# Editing a minibinder against an Achromatium protein

The target was a nucleoprotein/polynucleotide-associated enzyme from an unclassified Achromatium, or possibly one domain of it.

Target sequence: MKNALQEQLLKHGLVNKSKAQQVRKEQRKQAKNSSNQTKELVAKSMAEKVARDRELNRQKELKQTAKAHKILIKQFIEQHRLNEPHADQVYNFTHDSNIKRIYVTSNQKDRLIKSKLAIVYWQDRYSLIEVEAANKIRELSKEIFIFIAPPQDQTADEEYYADFQIPDDLMW

Starting binder, 66 residues in three helices: SRRDLYQAMRDKIYELLREARGDPEMYARFKRAYPILLELFELMRAGGASEEALQELFRRFVERVQ

Predicted starting complex, target first:
Amino acid sequence: MKNALQEQLLKHGLVNKSKAQQVRKEQRKQAKNSSNQTKELVAKSMAEKVARDRELNRQKELKQTAKAHKILIKQFIEQHRLNEPHADQVYNFTHDSNIKRIYVTSNQKDRLIKSKLAIVYWQDRYSLIEVEAANKIRELSKEIFIFIAPPQDQTADEEYYADFQIPDDLMW
Amino acid sequence: SRRDLYQAMRDKIYELLREARGDPEMYARFKRAYPILLELFELMRAGGASEEALQELFRRFVERVQ
Repeated sequence: MKNALQEQLLKHGLVNKSKAQQVRKEQRKQAKNSSNQTKELVAKSMAEKVARDRELNRQKELKQTAKAHKILIKQFIEQHRLNEPHADQVYNFTHDSNIKRIYVTSNQKDRLIKSKLAIVYWQDRYSLIEVEAANKIRELSKEIFIFIAPPQDQTADEEYYADFQIPDDLMW
Repeated sequence: SRRDLYQAMRDKIYELLREARGDPEMYARFKRAYPILLELFELMRAGGASEEALQELFRRFVERVQ
């Protein structure tokens, strides 16, 4: 439209030469501003694509690391699992809000009580392992449940919390 | 055995108290939930409650503290 108007004025020979130069100058200024805006939009779009690609790569690396840790944990638990199919001693322990049971040998029960064995929950089952192995699993994942019996000499902590009466033993 | 079951509960109760030592909100939750433990202890002394009922009370206590 602006070019059509300029042509129309030139065609009739009534256009002041100074006015034609003003119109041409304005058209170049608008085209230059539009080109600068386009360059800024392209640069912004490219920066957004680069940021998105970096985030996608970071997420991919995190997923691969987590997958590798799960594989190592599975293999490590299977290698170190001590559960015996004929064990008949019940050992009670707490997982979250629930008391759970595992069957162990008499020797294993003594070692659990002495904090030498740990219980790991993995893939819907409890595995009995040595405490040293459990500590290595903890280095790979903070989310996996690991139970280790408290040291037997916690009497000082019990006296410190005397505000709450918690019986030493109950029989029912 | 019943004694072993109570000792497992007792171990968890003291674990929660140790965690609450540095956490005033958790300590307040423990104090508010403590009557559940009192009920649990009384039911154990009375001897009429099923193991399932006792474990349910204990679960409720732990959930309110954690």

The target's site had two main parts. One comprised strands and a loop from Tyr91 to Arg101, with Lys109 nearby. The other lay toward the C terminus, where Phe164, Ile166, Pro167 and Leu170 sat among acidic residues in a long loop. All structures, and every verdict on whether binding rose, fell or held steady, were computed rather than measured.

Each step was compared with the baseline, meaning the best design up to that point.

## 1. D11F

D11F, in helix 1, gave a much better predicted binder and became the baseline. Both the old aspartate and the new phenylalanine packed against target Pro150, but an aromatic ring probably suited proline's nonpolar surface better than a carboxylate did. Elsewhere, binder Ala8 gained contacts with target Phe93 and Thr94, and binder Tyr27 gained a hydrogen bond to target Asp163, although binder Arg10 lost its salt bridge with target Glu158.

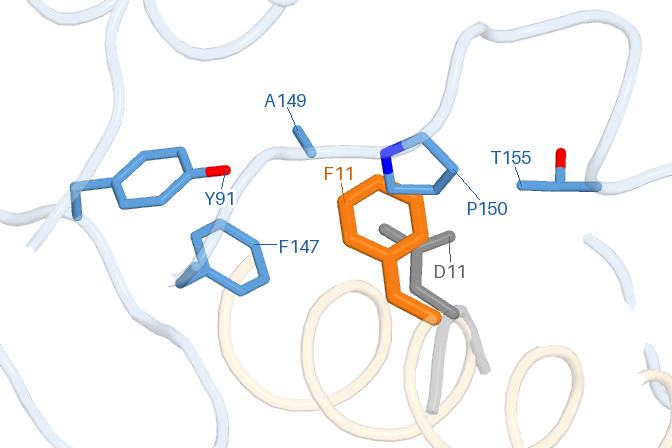
D11F, with the old side chain in gray, the new one in orange, and target residues including Tyr91, Phe147 and Pro150 in blue. Only one of the repeated predictions is pictured each time, with dashes for its possible hydrogen bonds; a bond that most other predictions lack is treated as absent in the text.

## 2. D4A

With D4A, the design was predicted to bind much more weakly, and the edit was dropped. Binder Asp4, early in helix 1, had formed a salt bridge with target Lys109. Alanine cannot supply that charge, which may explain the loss, though the variant could not be placed reliably on the target.

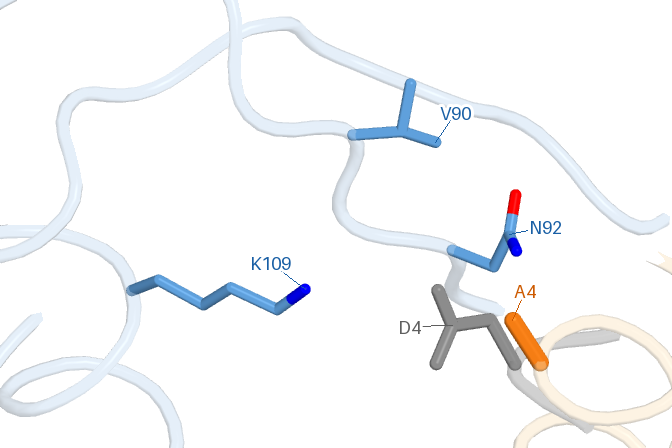
D4A beside target Val90, Asn92 and Lys109.

## 3. Y6M

Y6M made a far poorer predicted binder and was discarded. From helix 1, binder Tyr6 had rested against target Pro167 and Leu170 and hydrogen-bonded to the Pro167 backbone. The variant's placement was uncertain, but methionine lacks both the ring and the hydroxyl, so hydrophobicity alone was apparently insufficient.

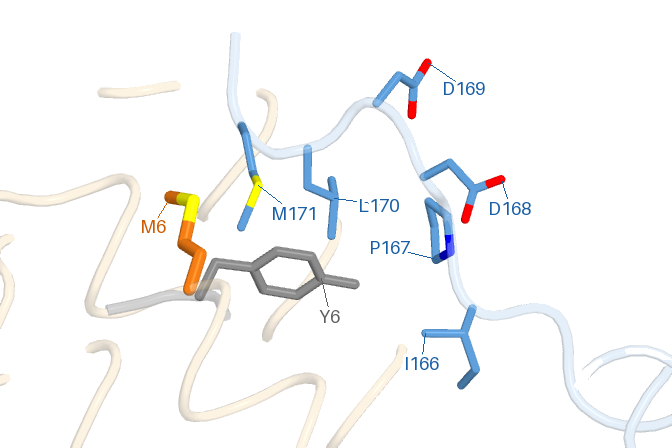
Y6M along the target loop from Ile166 to Met171.

## 4. Y6K

The Y6K variant was predicted to bind far more weakly, so tyrosine stayed. Lysine lay against target Met171 and gave up the tyrosine's contacts with Pro167 and Leu170. Binder Arg10 also lost its hydrogen bond to the target Pro167 backbone, and binder Glu51 its salt bridge with target Arg101. A flexible, charged chain seemed a poor substitute for the ring.

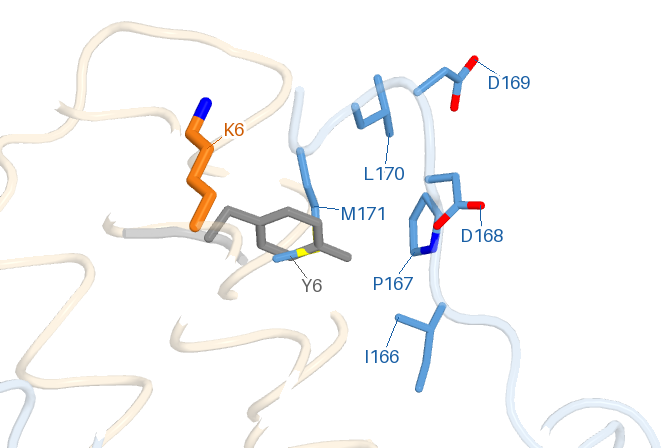
Y6K with target residues including Pro167, Leu170 and Met171.

## 5. L17F

L17F yielded a poorer predicted binder and was not kept. Binder Leu17, in helix 1, had contacted target Phe164. Phenylalanine preserved that contact and added target Tyr160, but binder Arg10 lost its hydrogen bond to the target Pro167 backbone. The larger side chain may have nudged the loop out of position.

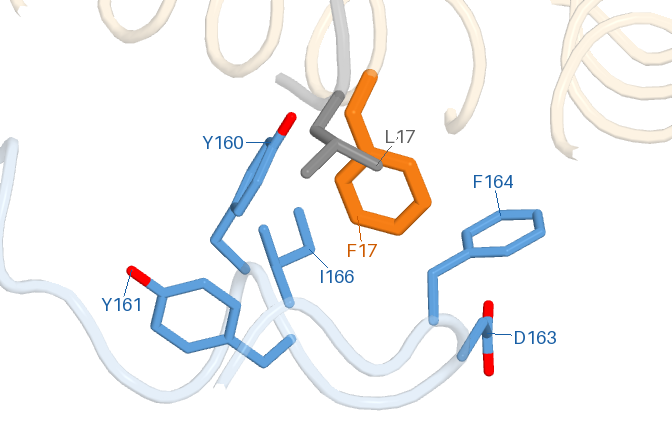
L17F near target Tyr160, Tyr161 and Phe164.

## 6. E51W

E51W left predicted binding about the same, and the baseline was retained. In helix 3, the salt bridge from binder Glu51 to target Arg101 gave way to tryptophan packing against target Ile99. Binder Gln55 switched from packing against Ile99 to hydrogen-bonding with its backbone. The gains and losses plausibly cancelled.

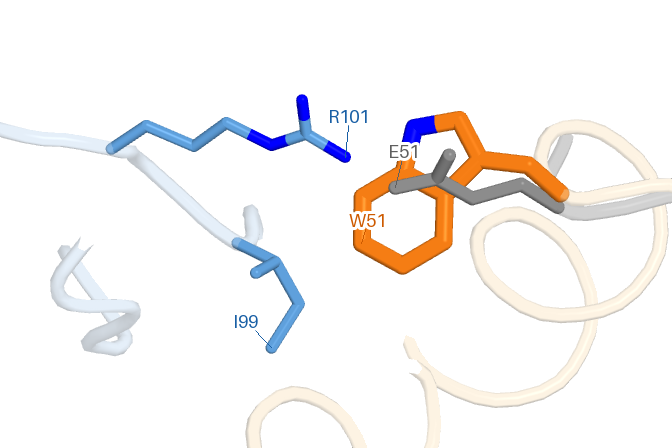
E51W beside target Ile99 and Arg101.

## 7. Q55E

With Q55E, the design was predicted to bind more tightly and became the baseline. Binder Gln55, in helix 3, had leaned on target Ile99. Glutamate, nearly identical in shape, kept that contact and added a salt bridge with target Arg101. The benefit probably came from adding a complementary charge while preserving the fit.

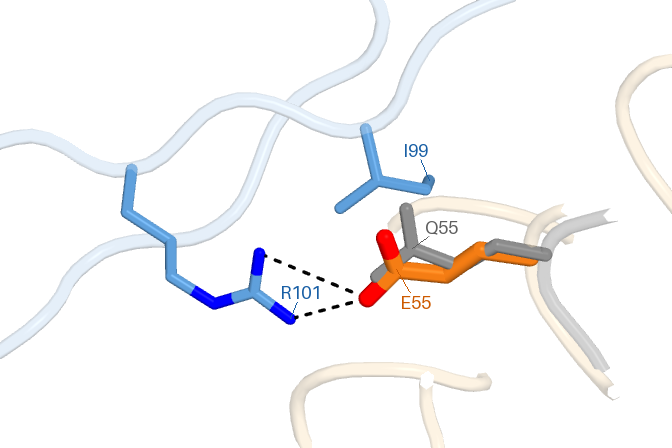
Q55E with target Ile99 and Arg101.

## 8. E55Y

E55Y produced a much poorer predicted binder, so Glu55 remained. No dependable model of the complex emerged. Tyrosine removed the charge that had paired with target Arg101, but neutral glutamine had been workable here, so the ring's bulk beside target Ile99 may also have mattered.

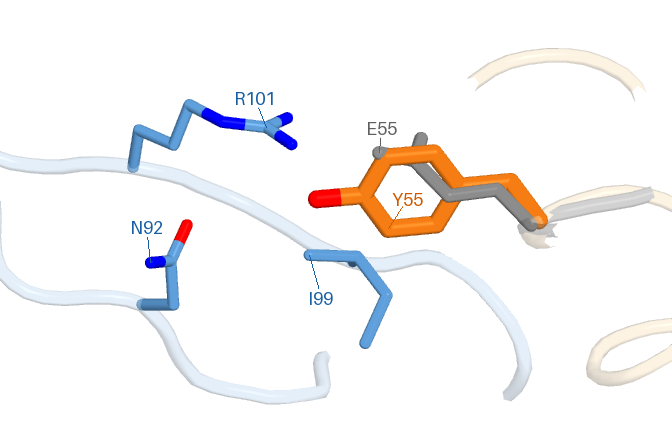
E55Y laid onto the earlier design's pose, near target Asn92, Ile99 and Arg101.

## 9. Y27R

After Y27R, predicted binding was essentially unchanged, and the edit was not adopted. In helix 2, binder Tyr27 had hydrogen-bonded to target Asp163 and packed against Phe164. Arginine formed a salt bridge with Asp163 instead, perhaps a fair exchange. Binder Tyr6 also traded its contacts with target Pro167 and Leu170 for Met171, while binder Arg10 and Leu17 gained packing, suggesting that the loop could be held in more than one way.

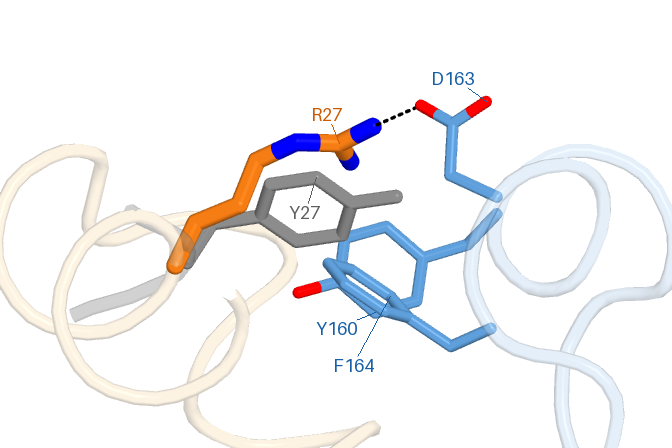
Y27R near target Tyr160, Asp163 and Phe164.

## 10. F58H

The F58H design was predicted to bind much more weakly and was set aside. Binder Phe58, in helix 3, had packed against target Ile99. Histidine's smaller, more polar ring was probably a poor partner for that aliphatic side chain, although its own contacts could not be established.

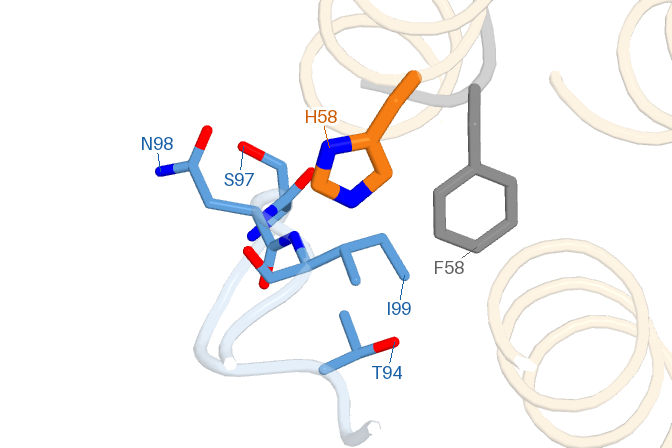
F58H superimposed on the earlier design's pose, with target Thr94, Ser97, Asn98 and Ile99.

## 11. K12H

K12H gave a far poorer predicted binder, leaving the baseline in place. Binder Lys12 had extended from helix 1 along target Thr94 to hydrogen-bond with the Asp96 backbone. The variant had no trustworthy placement, but histidine may have been too short and rigid to do both jobs.

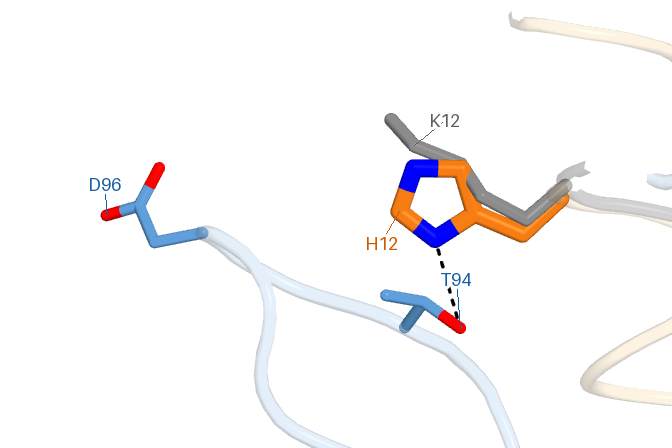
K12H beside target Thr94 and Asp96.

## 12. R3E

With R3E, the binder was predicted to bind far more weakly, and arginine was retained. Near the start of helix 1, binder Arg3 had lain against target Trp172, whereas glutamate lay against Met171. That swap alone explained little. Charge repulsion was a plausible cause, since target Asp169 was nearby and had paired with Arg3 in the starting design.

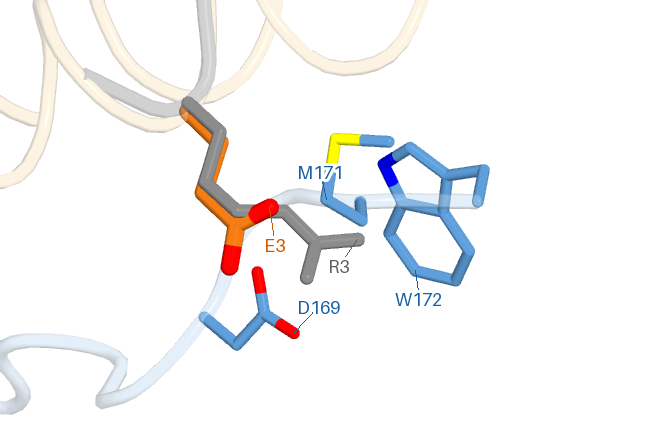
R3E with target Asp169, Met171 and Trp172.

## 13. R18Y

R18Y made a poorer predicted binder and was dropped. In the baseline, Arg18 of helix 1 had no consistent contact with the target. Tyrosine grazed target Tyr161, and binder Arg21 and Phe58 gained contacts with target Tyr160 and Thr94, respectively. These contacts did not account for the decline.

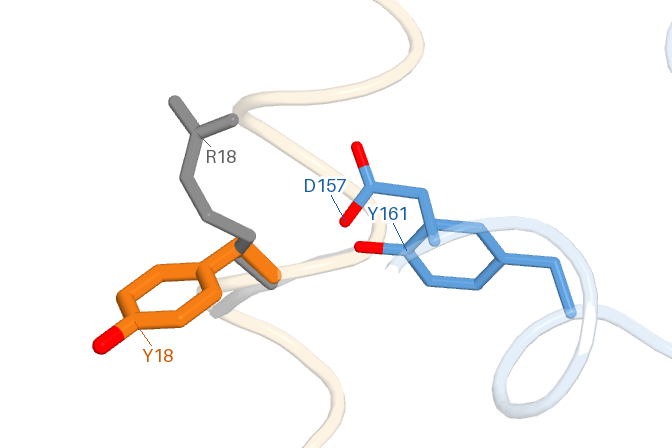
R18Y near target Asp157 and Tyr161.

## 14. E55D

The E55D variant was predicted to bind much more weakly and was not carried forward. Its position on the target was unresolved. Aspartate keeps the charge but is one methylene shorter, so it may have been unable to lie against target Ile99 and reach Arg101 as glutamate had. Together with glutamine and tyrosine, it suggested that length and shape mattered here alongside charge.

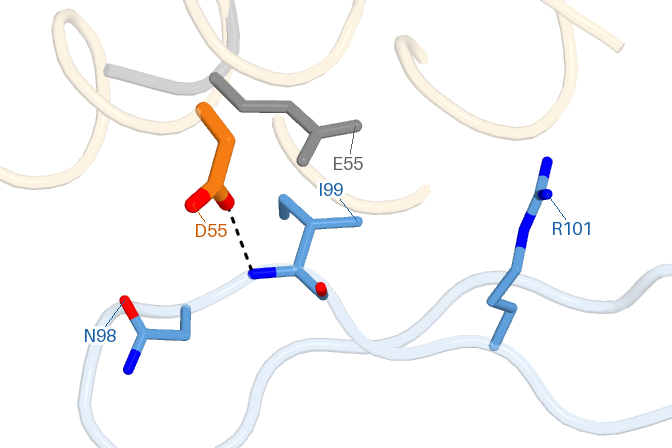
E55D beside target Asn98, Ile99 and Arg101.

## 15. R21K

R21K gave a better predicted binder and became the baseline. Binder Arg21, late in helix 1, had lacked a stable target partner, and lysine only brushed target Tyr161. Binder Arg10 gained packing against target Ile166, so the benefit may have been indirect, but the contacts offered no firm explanation.

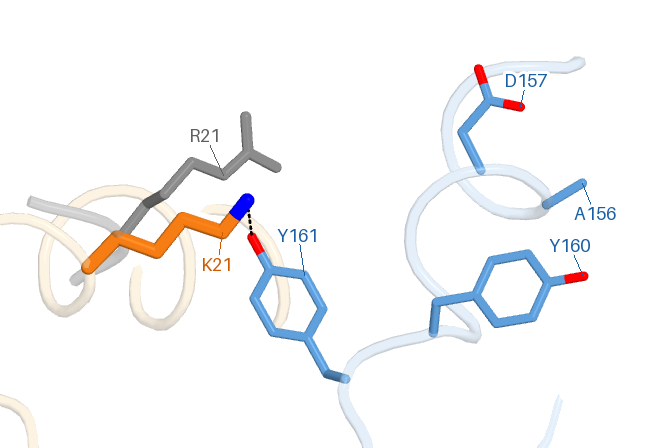
R21K near target Asp157, Tyr160 and Tyr161.

## 16. A8L

A8L resulted in a far poorer predicted binder, so alanine stayed. Binder Ala8, in helix 1, had nestled against target Asn92 and Phe93, with its backbone hydrogen-bonded to Thr94. The variant could not be positioned with confidence. Leucine was probably too large for such a close approach to the strand.

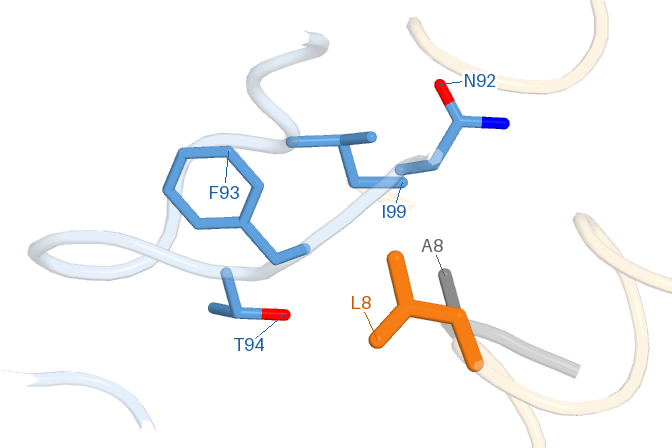
A8L with target Asn92, Phe93, Thr94 and Ile99.

## The resulting design and what the target wants

The best design carried D11F/R21K/Q55E. It was predicted to bind far more tightly than the starting design, and its interface was modelled with confidence.

Final sequence: SRRDLYQAMRFKIYELLREAKGDPEMYARFKRAYPILLELFELMRAGGASEEALEELFRRFVERVQ

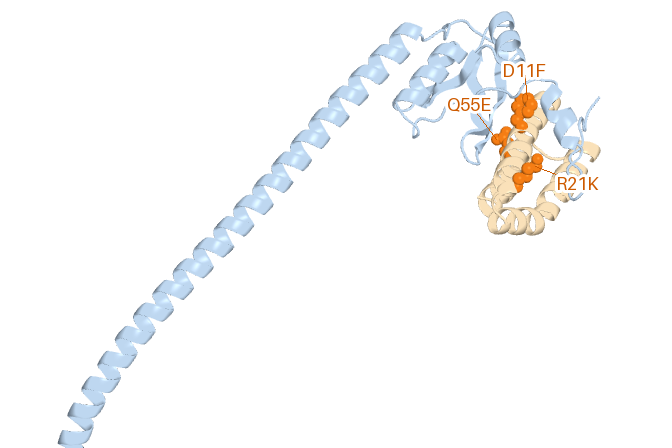
The whole final complex, with the target in pale blue, the binder in pale orange, and the side chains changed by D11F/R21K/Q55E as orange spheres.

On the target's strand side, the predictions favored a small binder residue at position 8, a lysine at 12 reaching the target Asp96 backbone, and a nonpolar ring at 58 against target Ile99. They also favored acids opposite the basic residues: binder Asp4 for target Lys109, and binder Glu55 for target Arg101.

Toward the target's C terminus, they favored phenylalanine at binder position 11 against target Pro150, tyrosine at 6 beside Pro167 and Leu170, leucine at 17 against Phe164, and arginine at 3 near Asp169. Binder Arg10, Phe30, Tyr34 and Phe41 also held this loop but were never edited. Binder Arg18 and Lys21 were preferred for unclear reasons, while positions 27 and 51 each tolerated the one alternative tried.

The predictions argued against adding bulk at binder positions 8, 17 or 55, shortening Glu55, replacing Tyr6, removing the charge at 4, reversing it at 3, or placing histidine at 12 or 58.